# Substitutions in a minibinder against a bacterial DUF1573 domain-containing protein

## The starting design

The starting design is a 63-residue minibinder that lays its second and third helices across strands and neighboring loops of its target, a bacterial DUF1573 domain-containing protein.

Target sequence: MKIKHCRELIITLISLTFFISCDYGTKKIAKSEISDKEYDFGEISISDSIVHSFFIKNSSTTPLKIYEVASSCGCTTTNFTKTNIGLNEHASIQVVFKPDRKGYIEKSIIVETNTDPPFNVFYLKGIVK

Starting binder sequence: DLEFLRKMYNEFVEIAREKGAEELRREVLKRFMKYNLSKGLSKEETQEVLDMMNEIWDYYQSQ

Backbone model:
Amino acid sequence: MKIKHCRELIITLISLTFFISCDYGTKKIAKSEISDKEYDFGEISISDSIVHSFFIKNSSTTPLKIYEVASSCGCTTTNFTKTNIGLNEHASIQVVFKPDRKGYIEKSIIVETNTDPPFNVFYLKGIVK
Amino acid sequence: DLEFLRKMYNEFVEIAREKGAEELRREVLKRFMKYNLSKGLSKEETQEVLDMMNEIWDYYQSQ
Repeated sequence: MKIKHCRELIITLISLTFFISCDYGTKKIAKSEISDKEYDFGEISISDSIVHSFFIKNSSTTPLKIYEVASSCGCTTTNFTKTNIGLNEHASIQVVFKPDRKGYIEKSIIVETNTDPPFNVFYLKGIVK
Repeated sequence: DLEFLRKMYNEFVEIAREKGAEELRREVLKRFMKYNLSKGLSKEETQEVLDMMNEIWDYYQSQ
């Protein structure tokens, strides 16, 4: 019998009272707050580099995890918090950008988390002289 | 490129339908990175792909 559409425990056991009725809430979705999705580094020379960190705050009691970070080019490297973070804690995504061309730059950093929505994007922008 | 976006949409829907929203979530970055390395995506194309994936994920995780 498919009993409920509410969140429930995953149970492989059959029909004991331990079956708690609403047990299918096994997928853990955290809630995040992101205050700054863009960083404008202004103007730099081609010989400079940029180091900037973006932050994700866990606004829920469910542990928040960054699964993966991807950037739009190899001229950008990332390092991010690998551990679960708790309520009101921050995960960081450090971005290192070393210009490979002059002109206007806009790079995307895509972050996958156990949140809804699961994919968020950060932007690094500026001008390279 | 609209043709590429349609192809990605169909691939994402097929993954979500056959394997579920959690598998879609795990596959999206791999496919996105593969495309970016080969063709490069604009900011607009990147946002469209992410919006599309998030919408597909939301639909199938609620099923």

Every structure here is computed, and every binding outcome is a prediction drawn from the modeled interface, with nothing measured.

Binder Val28, Leu29, Phe32, Thr46, Leu50 and Met53 cover a hydrophobic patch formed by target Ile110, Phe119 and Val121. Around it, binder Arg25 and Lys43 form salt bridges with target Glu112 and Glu106, respectively. Binder Asn54 hydrogen-bonds to the backbone of target Phe119, and binder Trp57 rests against target Ile29, Asp116 and Pro118. Below, residues belong to the binder unless marked as the target's.

## Step 1: glutamate 22 to tyrosine, arginine 25 to lysine, glutamine 47 to phenylalanine, leucine 50 to phenylalanine

These four substitutions are expected to weaken binding. The variant cannot be placed reliably, so its contacts are unknown. Phe47 cannot keep glutamine's hydrogen bond to target Tyr123, and Phe50 may crowd the hydrophobic patch, but neither effect is isolated. The starting design remains the running best.

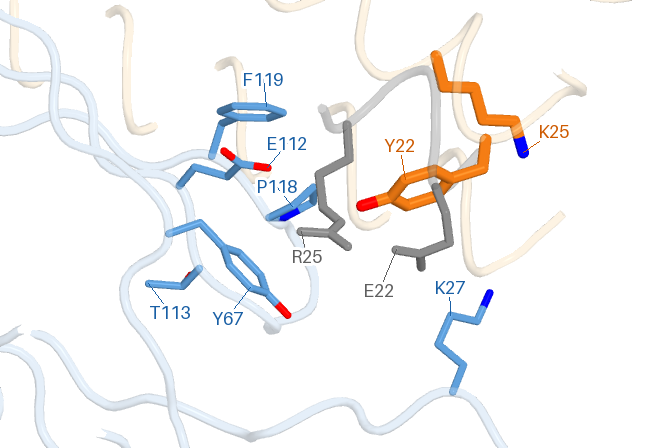
Glutamate 22 to tyrosine and arginine 25 to lysine, overlaid on the earlier pose, with old side chains gray, new ones orange, and target residues including Lys27, Tyr67 and Glu112 blue. Throughout, dashed lines are the polar contacts of just the one model drawn; a bond that most other predictions lack is treated as absent in the text.

## Step 2: leucine 50 to isoleucine

This variant's predicted affinity for the target increases greatly. Both side chains touch target Ile110, Phe119 and Val121, so the contacts alone do not explain the gain. Isoleucine branches closer to the backbone and may fit this surface more snugly. The variant becomes the running best.

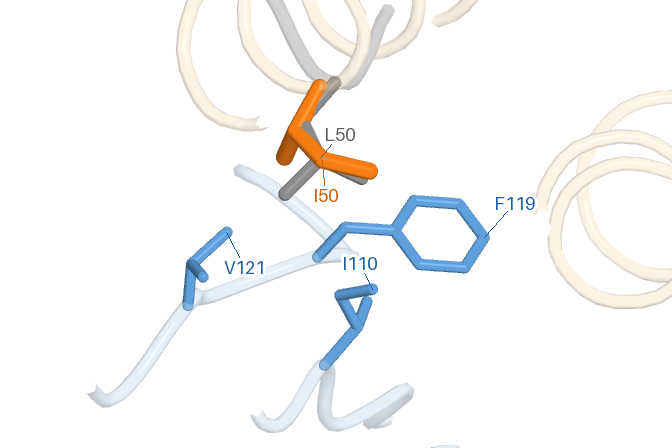
Leucine 50 to isoleucine beside target Ile110, Phe119 and Val121.

## Step 3: leucine 24 to histidine

For leucine 24 to histidine, the model expects binding to fall sharply. Neither residue makes lasting contact with the target, yet the binder shifts. Arg25 loses target Tyr67 and the salt bridge to target Glu112, while Met33 and Leu37 reach target Ile110, and Leu37 also meets target Ser72. The more polar histidine may disturb the binder's own packing. Leu24 stays.

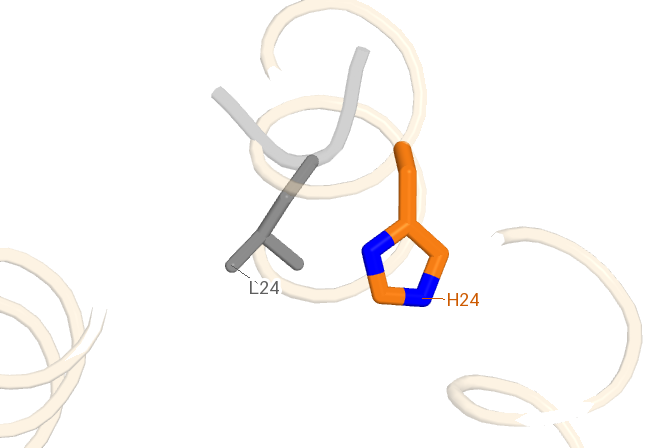
Leucine 24 to histidine, with the old binder overlaid on the new pose and no target residue near enough to draw.

## Step 4: glutamine 47 to leucine, asparagine 54 to methionine

When introduced into this binder, the pair is predicted to impair binding severely. No dependable pose emerges. Gln47 and Asn54 hydrogen-bond to target Tyr123 and the target Phe119 backbone, respectively, and neither hydrophobic replacement can take over that role. Either loss could contribute, and both substitutions are dropped.

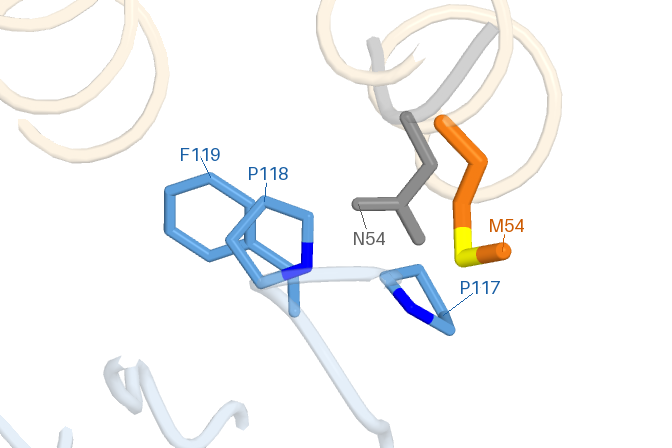
Asparagine 54 to methionine, overlaid on the earlier pose near target Pro117, Pro118 and Phe119.

## Step 5: arginine 25 to lysine, phenylalanine 32 to isoleucine

If we introduce these two substitutions, we see much looser predicted binding. Lys25 keeps the salt bridge to target Glu112 but loses target Tyr67, while Ile32 still touches target Ile110. Elsewhere, Asn36 loses its hydrogen bond to the target Ser72 backbone, and Asn54 stops packing against target Phe119. The flat arginine and phenylalanine groups may cover the surface better, though their effects cannot be separated. The running best is unchanged.

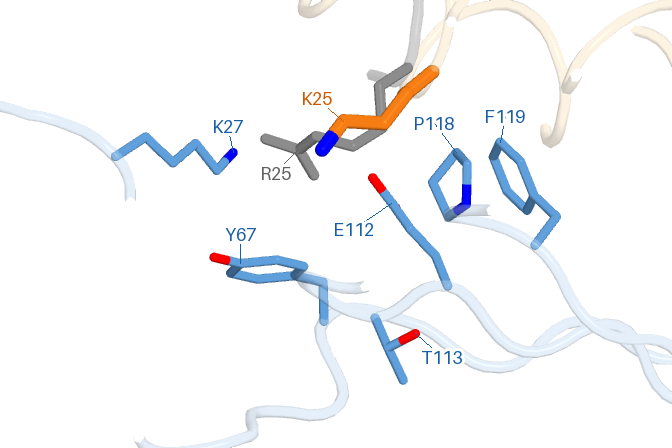
Arginine 25 to lysine among target Tyr67, Glu112, Pro118 and Phe119.

## Step 6: arginine 25 to histidine, isoleucine 50 to methionine

According to the prediction, this pair makes the binder far worse at holding the target. Its placement is uncertain. Histidine, shorter and mostly neutral, is unlikely to preserve the salt bridge to target Glu112, and flexible methionine may fit the hydrophobic patch less well than isoleucine. Neither is kept.

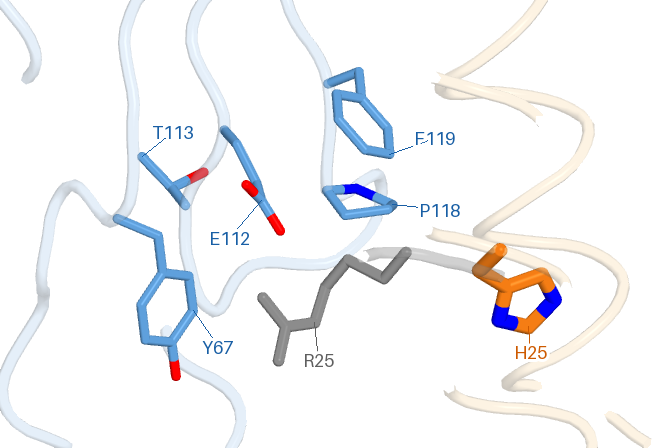
Arginine 25 to histidine, overlaid on the earlier pose near target Tyr67, Glu112 and Phe119.

## Step 7: asparagine 36 to threonine, threonine 46 to isoleucine, glutamine 47 to serine, asparagine 54 to phenylalanine

This set is expected to weaken binding greatly. The model finds no convincing arrangement for the complex. The substitutions alter Thr46, which lies against target Val121, and three residues that hydrogen-bond to target Ser72, Tyr123 and Phe119. Disrupting those bonds is a plausible cause, but no single change can be blamed. The set is discarded.

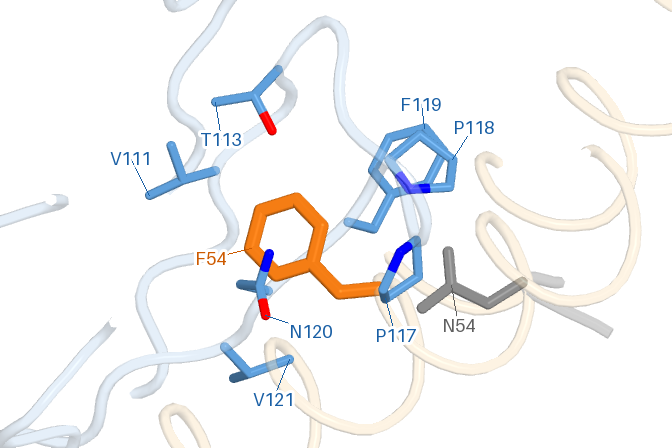
Asparagine 54 to phenylalanine, overlaid on the earlier pose near target Pro117, Phe119 and Asn120.

## Step 8: valine 28 to serine

The serine variant's computed affinity for the target increases. Val28 sits against target Phe119, whereas Ser28 only grazes it, and Asn36 loses its hydrogen bond to the target Ser72 backbone. These losses do not explain the improvement; perhaps a smaller side chain gives the target's ring room to settle. Ser28 joins Ile50 in the running best.

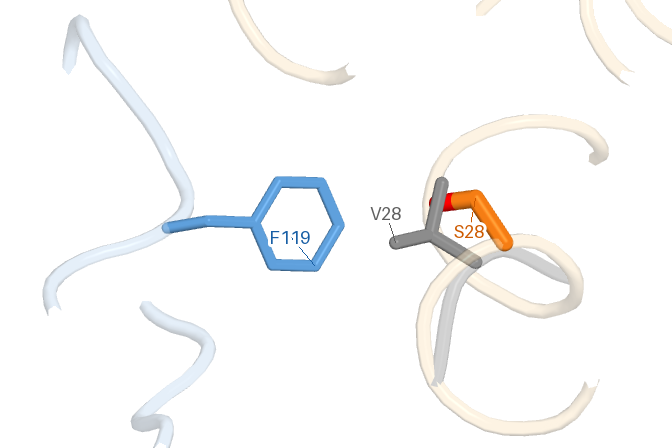
Valine 28 to serine beside target Phe119.

## Step 9: glutamine 47 to glutamate, aspartate 58 to glutamate

For this pair, the model expects binding to rise. In the running best, Gln47 now only brushes target Val121 and Tyr123. Glu47 both lies against that tyrosine and hydrogen-bonds to it, as suits a carboxylate, a good acceptor for a hydroxyl. Glu58, like aspartate, leaves a negative charge near target Asp116. The contacts point toward position 47 without isolating it, and both substitutions are carried forward.

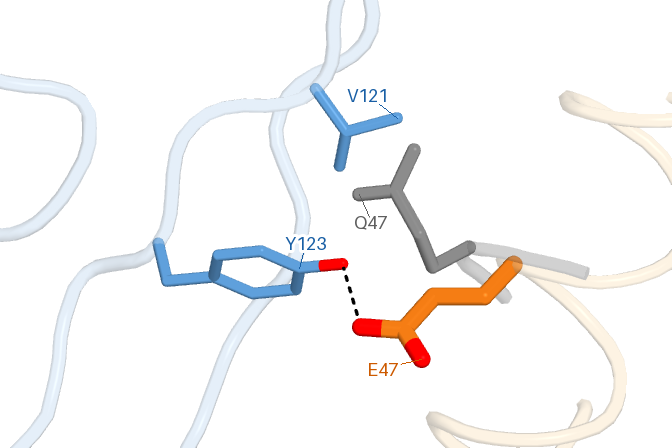
Glutamine 47 to glutamate beside target Val121 and Tyr123.

## Step 10: glutamate 22 to alanine, leucine 29 to arginine

When introduced together, these substitutions are predicted to impair binding heavily. Beforehand, Glu22 touches target Lys27, and Leu29 covers target Glu68, Ala70 and Ile110. The variant docks differently: Arg29 forms salt bridges with target Asp23 and Glu112 and leans on target Phe119, while Ala22 skims target Asp23. The new charge pairs apparently cannot make up for the original fit. The running best stands.

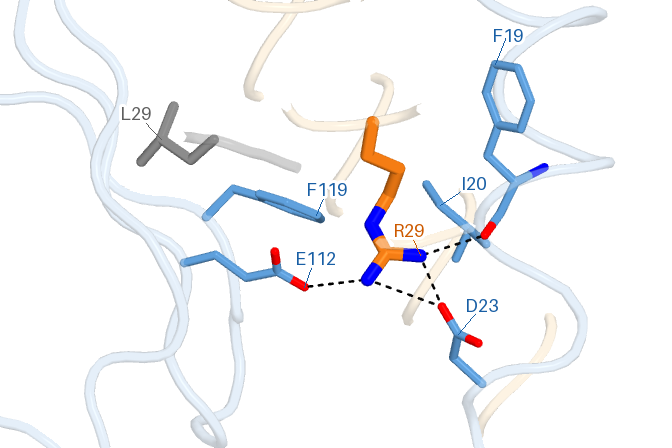
Leucine 29 to arginine, with the old binder overlaid on the new pose near target Asp23, Glu112 and Phe119.

## Step 11: glutamate 22 to lysine, asparagine 36 to valine, methionine 53 to proline, asparagine 54 to histidine

If we introduce all four, the modeled result is far looser binding, with no trustworthy pose. Met53 and Asn54 both engage target Phe119 in the running best. Proline probably distorts their helix, histidine may miss asparagine's hydrogen bond, and Lys22 could repel target Lys27. None is retained.

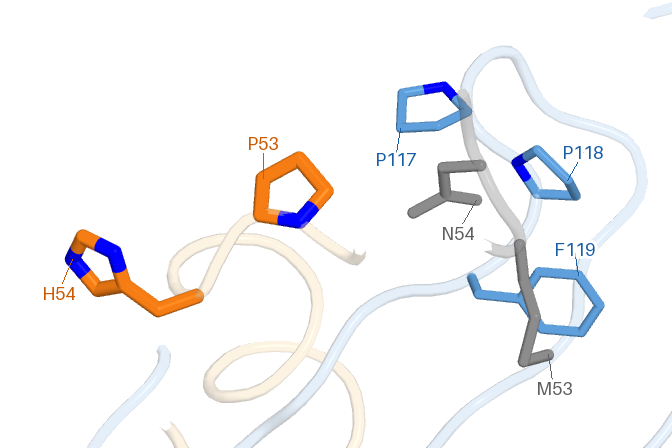
Methionine 53 to proline and asparagine 54 to histidine, overlaid on the earlier pose near target Pro117, Pro118 and Phe119.

## Step 12: asparagine 54 to glutamine

According to the prediction, this substitution alone makes the binder much worse at holding the target. Asn54 nestles against target Pro117 and Phe119 and hydrogen-bonds to the latter's backbone; with Gln54, the binder has no reliable placement. Glutamine offers the same amide one carbon farther out, which suggests that exact reach matters. That also fits steps 4, 7 and 11. Asn54 stays.

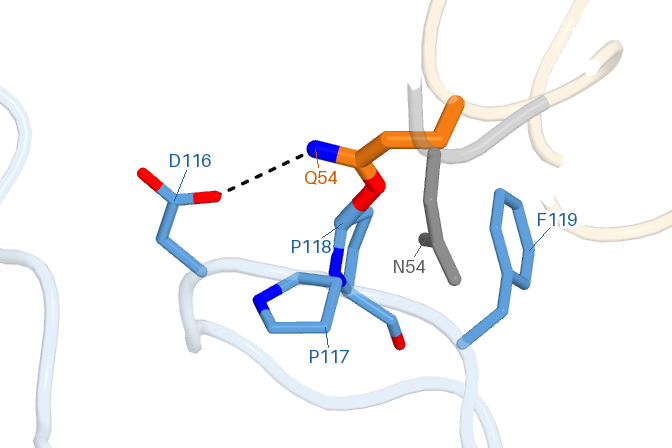
Asparagine 54 to glutamine, overlaid on the earlier pose near target Asp116, Pro117, Pro118 and Phe119.

## Step 13: glutamate 47 to histidine, tryptophan 57 to serine

This pair is expected to weaken binding greatly. His47 preserves both the packing and the hydrogen bond with target Tyr123. Ser57, however, scarcely reaches target Pro118, where tryptophan covers target Ile29, Asp116 and Pro118. Arg25 also leaves target Tyr67 and approaches the like charge of target Lys27, while Leu29 gains target Phe119. Losing the aromatic ring seems the likelier cause, though it is not tested alone. Both substitutions are dropped.

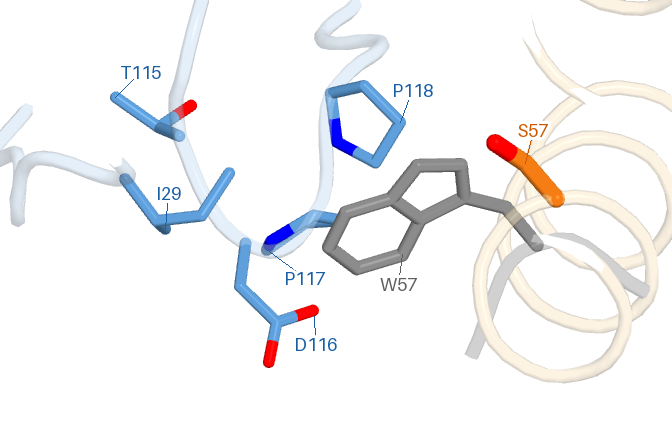
Tryptophan 57 to serine beside target Ile29, Asp116 and Pro118.

## Step 14: leucine 24 to histidine

For this substitution on the current running best, the model again expects binding to fall steeply. Position 24 has no stable target contact before or after, but the binder shifts and Leu29 loses target Ala70. The repeat supports an indirect role, perhaps in positioning the second helix. Leu24 is kept.

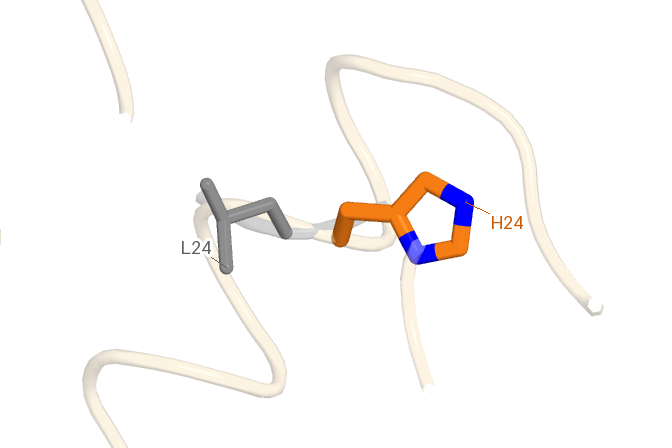
Leucine 24 to histidine, with the old binder overlaid on the new pose and no target residue within drawing range.

## Step 15: leucine 41 to phenylalanine, aspartate 51 to asparagine, tryptophan 57 to tyrosine, glutamate 58 to threonine

When introduced into this binder, these substitutions are predicted to improve binding. Thr58 replaces a like charge near target Asp116 with packing and a hydrogen bond. Tyr57 gives up target Ile29 but holds target Asp116 and Pro118, and Ser28 now settles against target Phe119. Positions 41 and 51 make no persistent target contact in either design. Relief of repulsion is a plausible explanation, but the credit belongs to the group, and all four enter the running best.

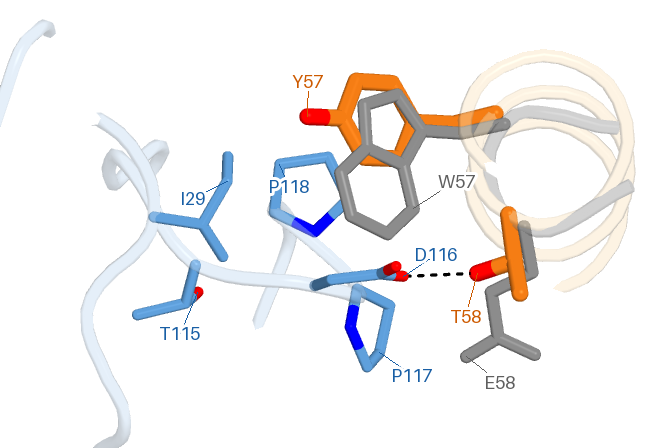
Tryptophan 57 to tyrosine and glutamate 58 to threonine beside target Ile29, Asp116 and Pro118.

## Step 16: tyrosine 57 to lysine

If we introduce tyrosine 57 to lysine, we see much looser predicted binding. Tyr57 rests on target Asp116 and Pro118, whereas the variant cannot be docked with confidence. Although lysine could in principle pair with the aspartate, this loop appears to prefer a broad ring, consistent with the serine in step 13. Tyr57 stays.

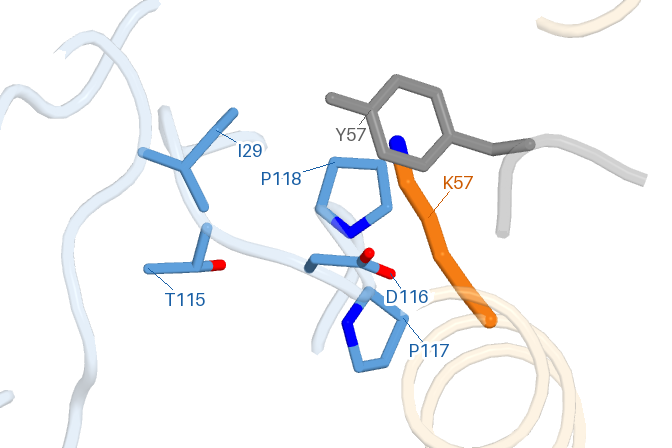
Tyrosine 57 to lysine, overlaid on the earlier pose near target Ile29, Asp116 and Pro118.

## The final design

The overall best is the design from step 15, which has a confidently modeled interface and is predicted to bind far better than the start. It carries Ser28, Phe41, Glu47, Ile50, Asn51, Tyr57 and Thr58.

Final binder sequence: DLEFLRKMYNEFVEIAREKGAEELRRESLKRFMKYNLSKGFSKEETEEVINMMNEIYTYYQSQ

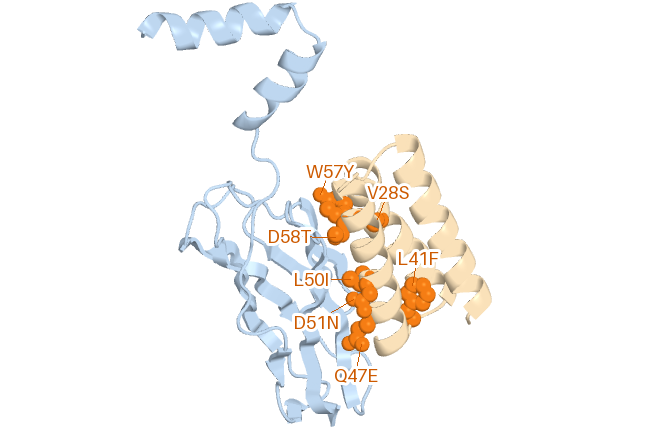
The final complex, with the target pale blue, the binder pale orange, and side chains that differ from the start as orange spheres.

## What this target wants from a binder

The predictions favor hydrophobic cover over target Ala70, Ile110, Phe119 and Val121, supplied by binder Leu29, Phe32, Met33, Ile50 and Met53. Single substitutions give the clearest preferences: isoleucine over leucine at 50, small serine over valine at 28, asparagine at 54 for the backbone hydrogen bond, and an aromatic ring at 57 against target Pro118.

At the rim, the favored designs keep Arg25 and Lys43 opposite target Glu112 and Glu106, with glutamate at 47 for target Tyr123 and neutral threonine at 58 for target Asp116. This evidence is weaker, since these positions change only in groups or, for Lys43, never.

The predictions argue against lengthening Asn54, removing the ring at 57, or putting histidine at 24, even though that position lies outside the interface. More tentatively, they disfavor replacing Arg25, placing arginine at 29, introducing proline into the third helix, and leaving an acidic side chain beside target Asp116.